User: The target is FAD synthase.
Target sequence: MTNDNPRTVIAQGTFDLLHPGHVHYLEEAAAMGDELYVIVARKSNVDHKKAPICSAAQRRDVVDALEVVDEAILGHEEDIFVPIERIDPDVIALGHDQHHDADAIEDELERRGIDCVVDRASGRESTREDEVLSTRLIIDRILERRDR
Starting binder: SRTLREARAAIRKIRRLAAQRRVRRITAKRGLKAANRFAIRLLKRTGGSPEARRLWREFQRLKAQFAKETDYRAFLERLLAEFEAFYERLRAQ

Folding the sequences together gives this model.
Amino acid sequence: MTNDNPRTVIAQGTFDLLHPGHVHYLEEAAAMGDELYVIVARKSNVDHKKAPICSAAQRRDVVDALEVVDEAILGHEEDIFVPIERIDPDVIALGHDQHHDADAIEDELERRGIDCVVDRASGRESTREDEVLSTRLIIDRILERRDR
Amino acid sequence: SRTLREARAAIRKIRRLAAQRRVRRITAKRGLKAANRFAIRLLKRTGGSPEARRLWREFQRLKAQFAKETDYRAFLERLLAEFEAFYERLRAQ
């Protein structure tokens, strides 16, 4: 018997240099429903993150090609809830390492009349010593190996 | 009508993908994604009308077939036939 109430899920993030942690997050987000949209952030917060290596359009195109992703879109420049309102999801999937923004997001969803729950994906544990599970660590390894 | 226009748009996309010179797994996946989007939107818009539920169930069978598929053009043709049949049933009303 098939589920007659399909659920639309949103995931979001920068998705710069992809690594297995990104794929795990998106696989878990996809498992929360029947359709996965991914909002790719246009830029990072300058105070606490460096600018992404890859352009927003390139990052969106790469995420859009992932098998578990139904559609990747660019985020809004000012209001993170604009694409959320347009998509009208059933679930927002937070990454494992995102702090407790859940209550604030849930409050804003209620204020905007969006009937949506917030859920959190697990983190991917390293299965091999050579795995690099963050964009920052990938960059660090490049600099280490190519800075002669 | 809006539903008929959206169904035609999904059908045109799937047909275009099936007509490509080389149909690979990613080509078929793109057709599957277009069909998925339409079927979900139809279910939500209609509150699960009998026609929307029928399309969704038949589409779930196609999704299960895709996991084991090795002839991606043939898969897209089966997907296309299902959506064309839906479109014709809707037009006949």

Model: Every structure and change in binding described here is computed, not measured.

User: The binder's W56 packs against the target's P6 and D34 and hydrogen-bonds to its N3 backbone. Does W to F at position 56 undermine predicted binding?

Model: Yes, severely. No reliable bound arrangement emerges. Phenylalanine is smaller and lacks the indole NH, so both packing and hydrogen bonding probably suffer.

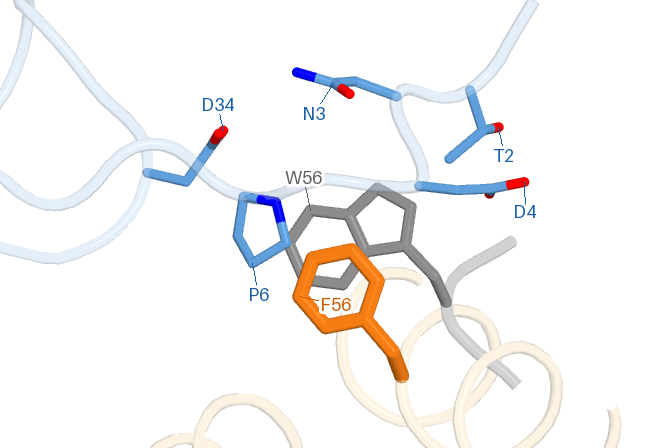
W to F at position 56 near target N3, P6 and D34, with the old side chain gray, the new one orange and target residues blue. Here and below, any dashes link polar atoms that lie close in one sampled model; the text counts only contacts that most of the models share.

User: The binder's N36 hydrogen-bonds to the target's D70 and D34 backbone. Does N to K at position 36 make a better or worse binder?

Model: A better one, by prediction. K36 keeps the backbone bond and forms a salt bridge with D70. That charge pairing likely outweighs the binder's I40 losing touch with D34. This becomes the baseline.

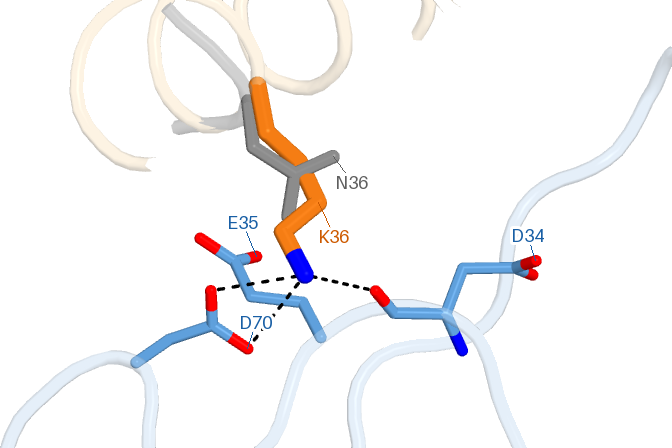
N to K at position 36, with target D34, E35 and D70.

User: The binder's A9, in the first helix, has no lasting target contact. Is A to R at position 9 worse than the baseline?

Model: No, they're predicted to be comparable. Arginine finds no steady partner either, apparently being too far from the target. A9 stays.

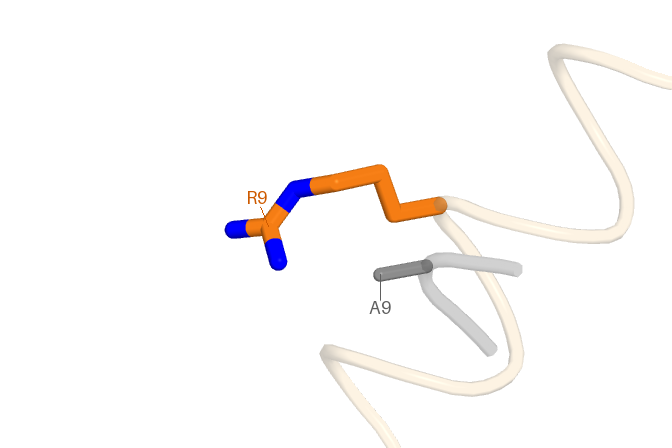
A to R at position 9, with no target residue close enough to show.

User: The binder's R37, in the second helix, forms a salt bridge with the target's E71. Does R to N at position 37 undermine the baseline?

Model: Yes, predicted binding falls sharply. Asparagine only grazes the target's E35 and D70, and the binder's K33 loses its bond to the target's L66 backbone. A short, neutral side chain presumably cannot replace the charge pair.

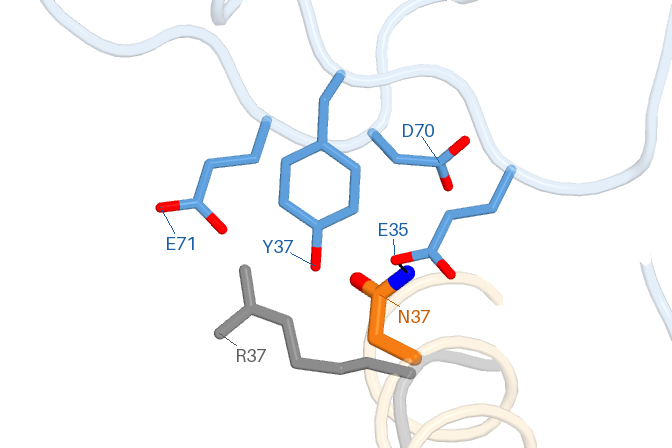
R to N at position 37, with target E35, Y37, D70 and E71.

User: Take R to P at position 37, again replacing E71's partner, with R to Y at position 57, where arginine brushes the target's T2 and D4. Better or worse?

Model: Far worse in the prediction, with no dependable pose. Proline removes the charge and can disrupt a helix, making it a plausible cause, though the mutations aren't tested separately.

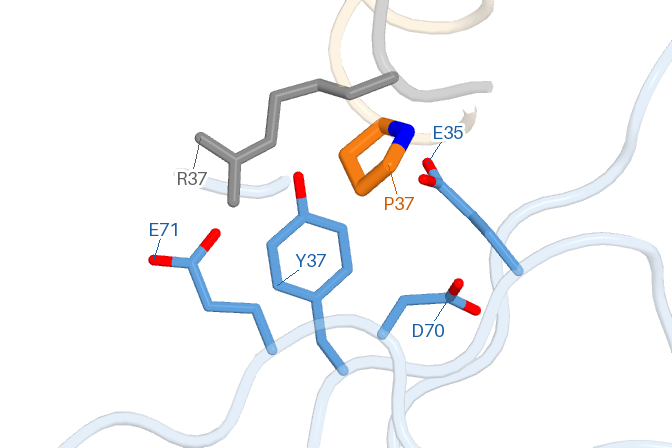
R to P at position 37, with target E35, Y37, D70 and E71.

User: The binder's R25 forms a salt bridge with the target's E67, while its R57 skims T2 and D4. Is R to Y at position 25 plus R to W at position 57 worse than the baseline?

Model: Yes, it's predicted to be worse. W57 packs against T2, but Y25 hardly reaches E67, and the binder's K33 loses its L66 backbone bond. Removing positive charge near an acidic surface may hurt, but this design alone cannot assign blame.

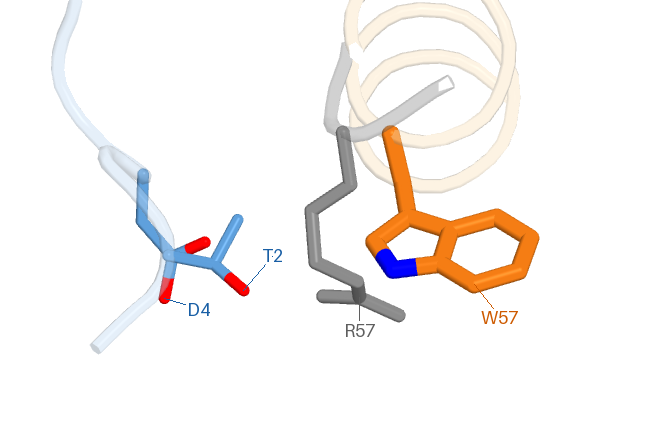
R to W at position 57, with target T2 and D4.

User: Does R to Y at position 25 alone, replacing that E67 salt bridge, undermine the baseline?

Model: No, its predicted binding keeps pace. Tyrosine packs against E67 and hydrogen-bonds to it, seemingly making up for the bridge. The previous loss therefore points to W57 or the combination. The baseline keeps R25.

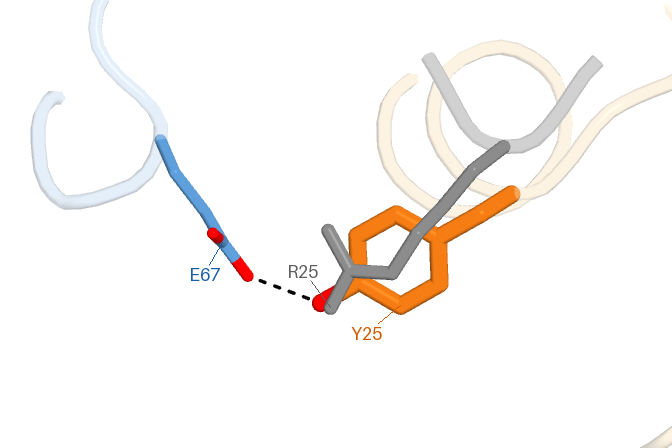
R to Y at position 25, with target E67.

User: The binder's I40 rests against the target's P6 and E35. Is I to L at position 40 better or worse?

Model: Much worse, according to the prediction, which finds no convincing complex. Leucine is the same size but branches farther from the backbone, so this spot may demand isoleucine's shape.

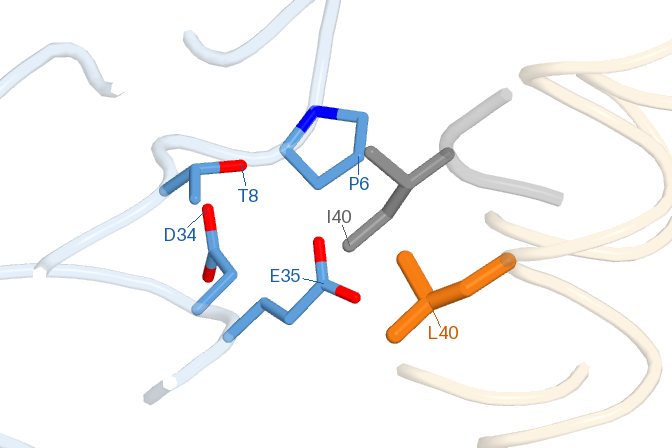
I to L at position 40, with target P6, T8, D34 and E35.

User: The binder's L43 also packs against the target's P6. Is L to F at position 43 worse than the baseline?

Model: No, it's predicted to be better. F43 covers both N5 and P6, and the binder's R53 gains a hydrogen bond to N5, although K33 loses its L66 bond. The broad ring probably fits this target loop more fully. The baseline now carries K36 and F43.

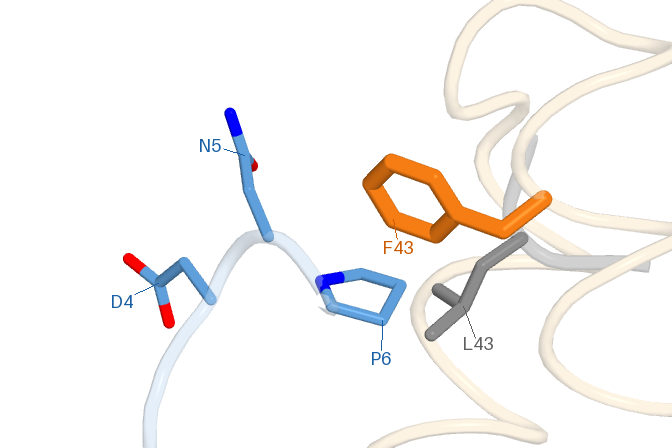
L to F at position 43, with target D4, N5 and P6.

User: The binder's K44 forms a salt bridge with the target's D90. Does K to N at position 44 undermine the baseline?

Model: Yes, the predicted loss is large. Asparagine makes no stable contact, likely lacking the reach and charge for D90. The binder's K33 also trades its bond to the target's E67 backbone for packing against D70.

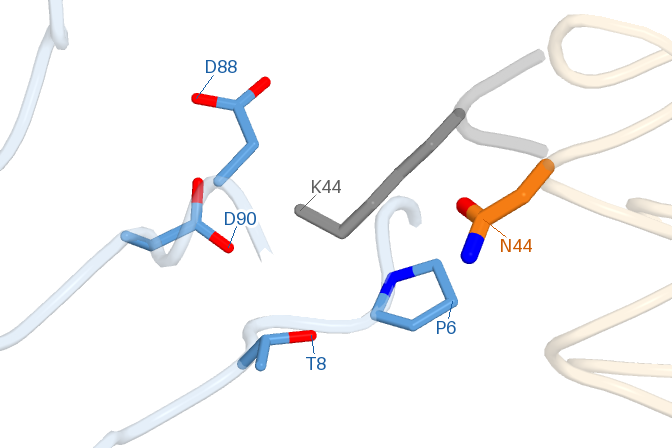
K to N at position 44, with target P6, T8, D88 and D90.

User: The binder's K33 hydrogen-bonds to the target's E67 and V69 backbone, and its R41 grazes the target's Y37. Does K to Q at position 33 with R to E at position 41 help or hurt?

Model: It hurts predicted binding. Q33 only brushes E67, V69 and D70, E41 still grazes Y37, and the binder's R53 loses a bond to the target's D4 backbone. Either the lost lysine bonds or added negative charge near an acidic surface could be responsible.

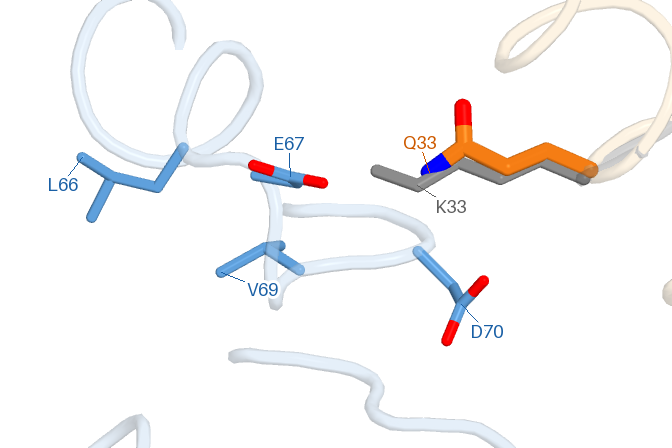
K to Q at position 33, with target L66, E67, V69 and D70.

User: Is K to V at position 44, replacing the partner of the target's D90, worse than the baseline?

Model: Yes, far worse by prediction. Valine holds no steady contact, and the binder's R25 loses its E67 salt bridge. With polar and nonpolar replacements both faring badly, lysine's length and charge seem to be what matters.

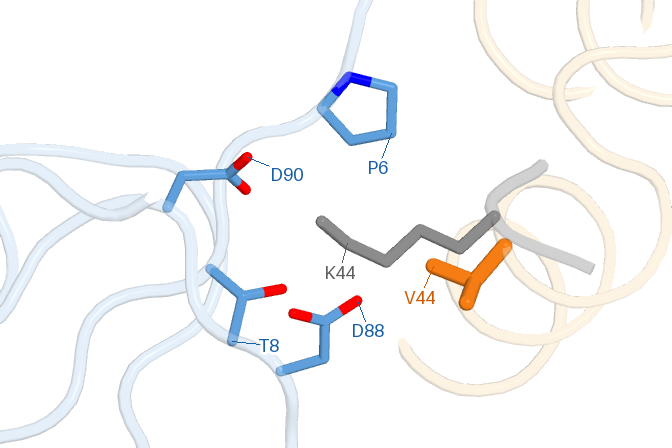
K to V at position 44, with target P6, T8, D88 and D90.

User: Does K to F at position 33, replacing the lysine bonded to the target's E67 and V69 backbone, undermine the baseline?

Model: Yes, predicted binding drops steeply. The ring scarcely meets E67 and D70, and the binder's R53 again loses its D4 bond. This loop's backbone carbonyls likely want a charged hydrogen-bond donor, which phenylalanine lacks.

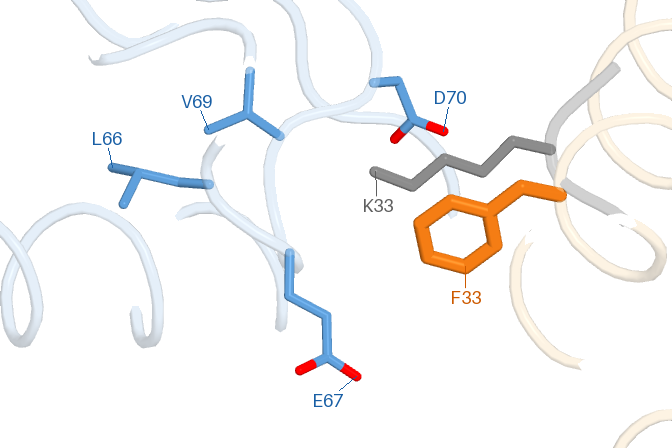
K to F at position 33, with target L66, E67, V69 and D70.

User: With the binder's R37 bridging to the target's E71, is R to K at position 37 better or worse?

Model: Neither; the prediction stays comparable. Lysine keeps the salt bridge, suggesting that either long, positive side chain serves here. R37 stays.

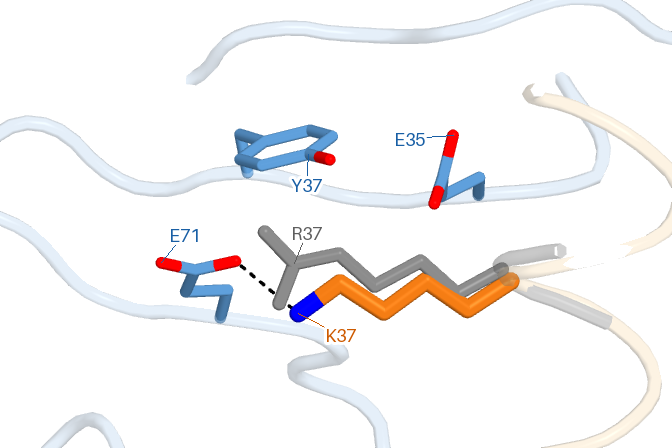
R to K at position 37, with target E35, Y37 and E71.

User: The binder's K29 packs against the target's E67 and forms a salt bridge with it, while K33 bonds to the E67 and V69 backbone. Is K to E at position 29 plus K to Y at position 33 worse than the baseline?

Model: Yes, it's predicted to be worse. E29 puts like charge beside E67, and Y33 shifts to D70, packing against it and bonding to its backbone. The binder also loses R25's salt bridge and R53's D4 bond. Repulsion and the missing K33 may both contribute.

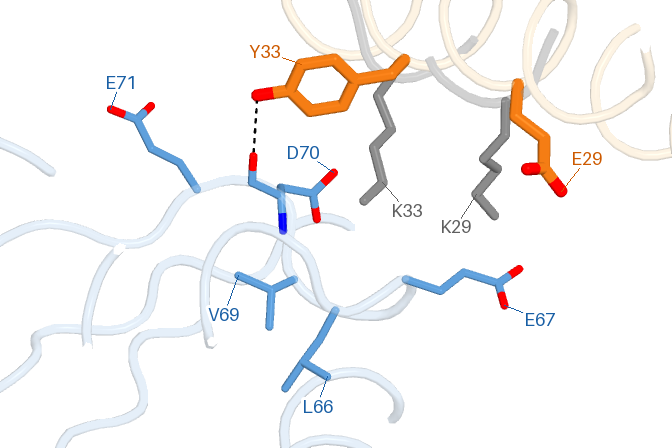
K to Y at position 33 and K to E at position 29, with target L66, E67, V69, D70 and E71.

User: Consider K to N at position 29, again replacing that E67 partner, with Q to K at position 60, where the third helix bonds to the target's N3 backbone. Does the pair undermine the baseline?

Model: No, it's predicted to build on it. N29 has little contact with E67, but K60 forms a salt bridge with the target's D4. The binder's W56 moves its backbone bond from N3 to D4, R53 loses its D4 bond, and K33 packs against D70. The new bridge may explain the gain, though neither mutation is isolated. Both carry forward.

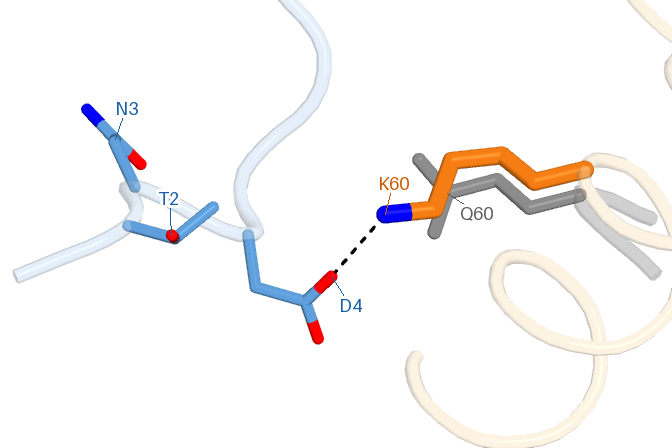
Q to K at position 60, with target T2, N3 and D4.

User: Which design is best overall, and what does this target want?

Model: The best carries N29, K36, F43 and K60. It is predicted to bind far better than the start, with a confidently modelled interface.
Final sequence: SRTLREARAAIRKIRRLAAQRRVRRITANRGLKAAKRFAIRLFKRTGGSPEARRLWREFKRLKAQFAKETDYRAFLERLLAEFEAFYERLRAQ

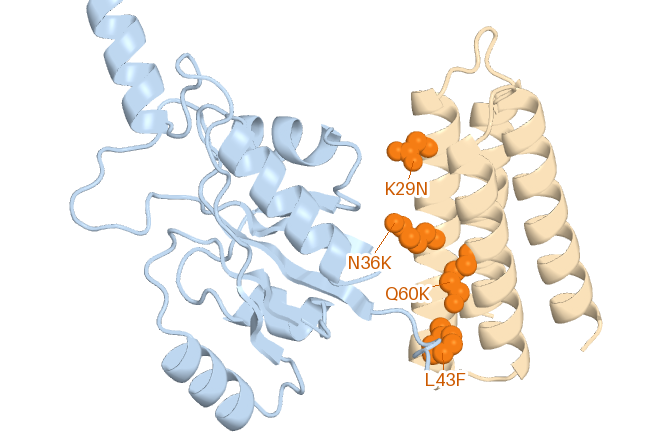
The final complex, with the target pale blue, the binder pale orange and side chains that differ from the start as orange spheres.

The predictions favor long, positive side chains facing the target's acidic residues: binder K36 at D70, R37 or K37 at E71, K44 at D90, and probably K60 at D4. Binder K33 suits the backbone of the target's L66 to V69 loop. Around the target's P6, they favor closely fitted hydrophobic residues: binder I40, F43 and W56.

There is more freedom at binder position 9, at 25, where tyrosine matches arginine, and apparently at 29, where the best design has asparagine. The predictions argue against short, neutral residues at 37 or 44, replacing K33, and even conservative swaps such as leucine at 40 or phenylalanine at 56. Added negative charge on this face also looks unfavorable, though it appears only in paired mutations.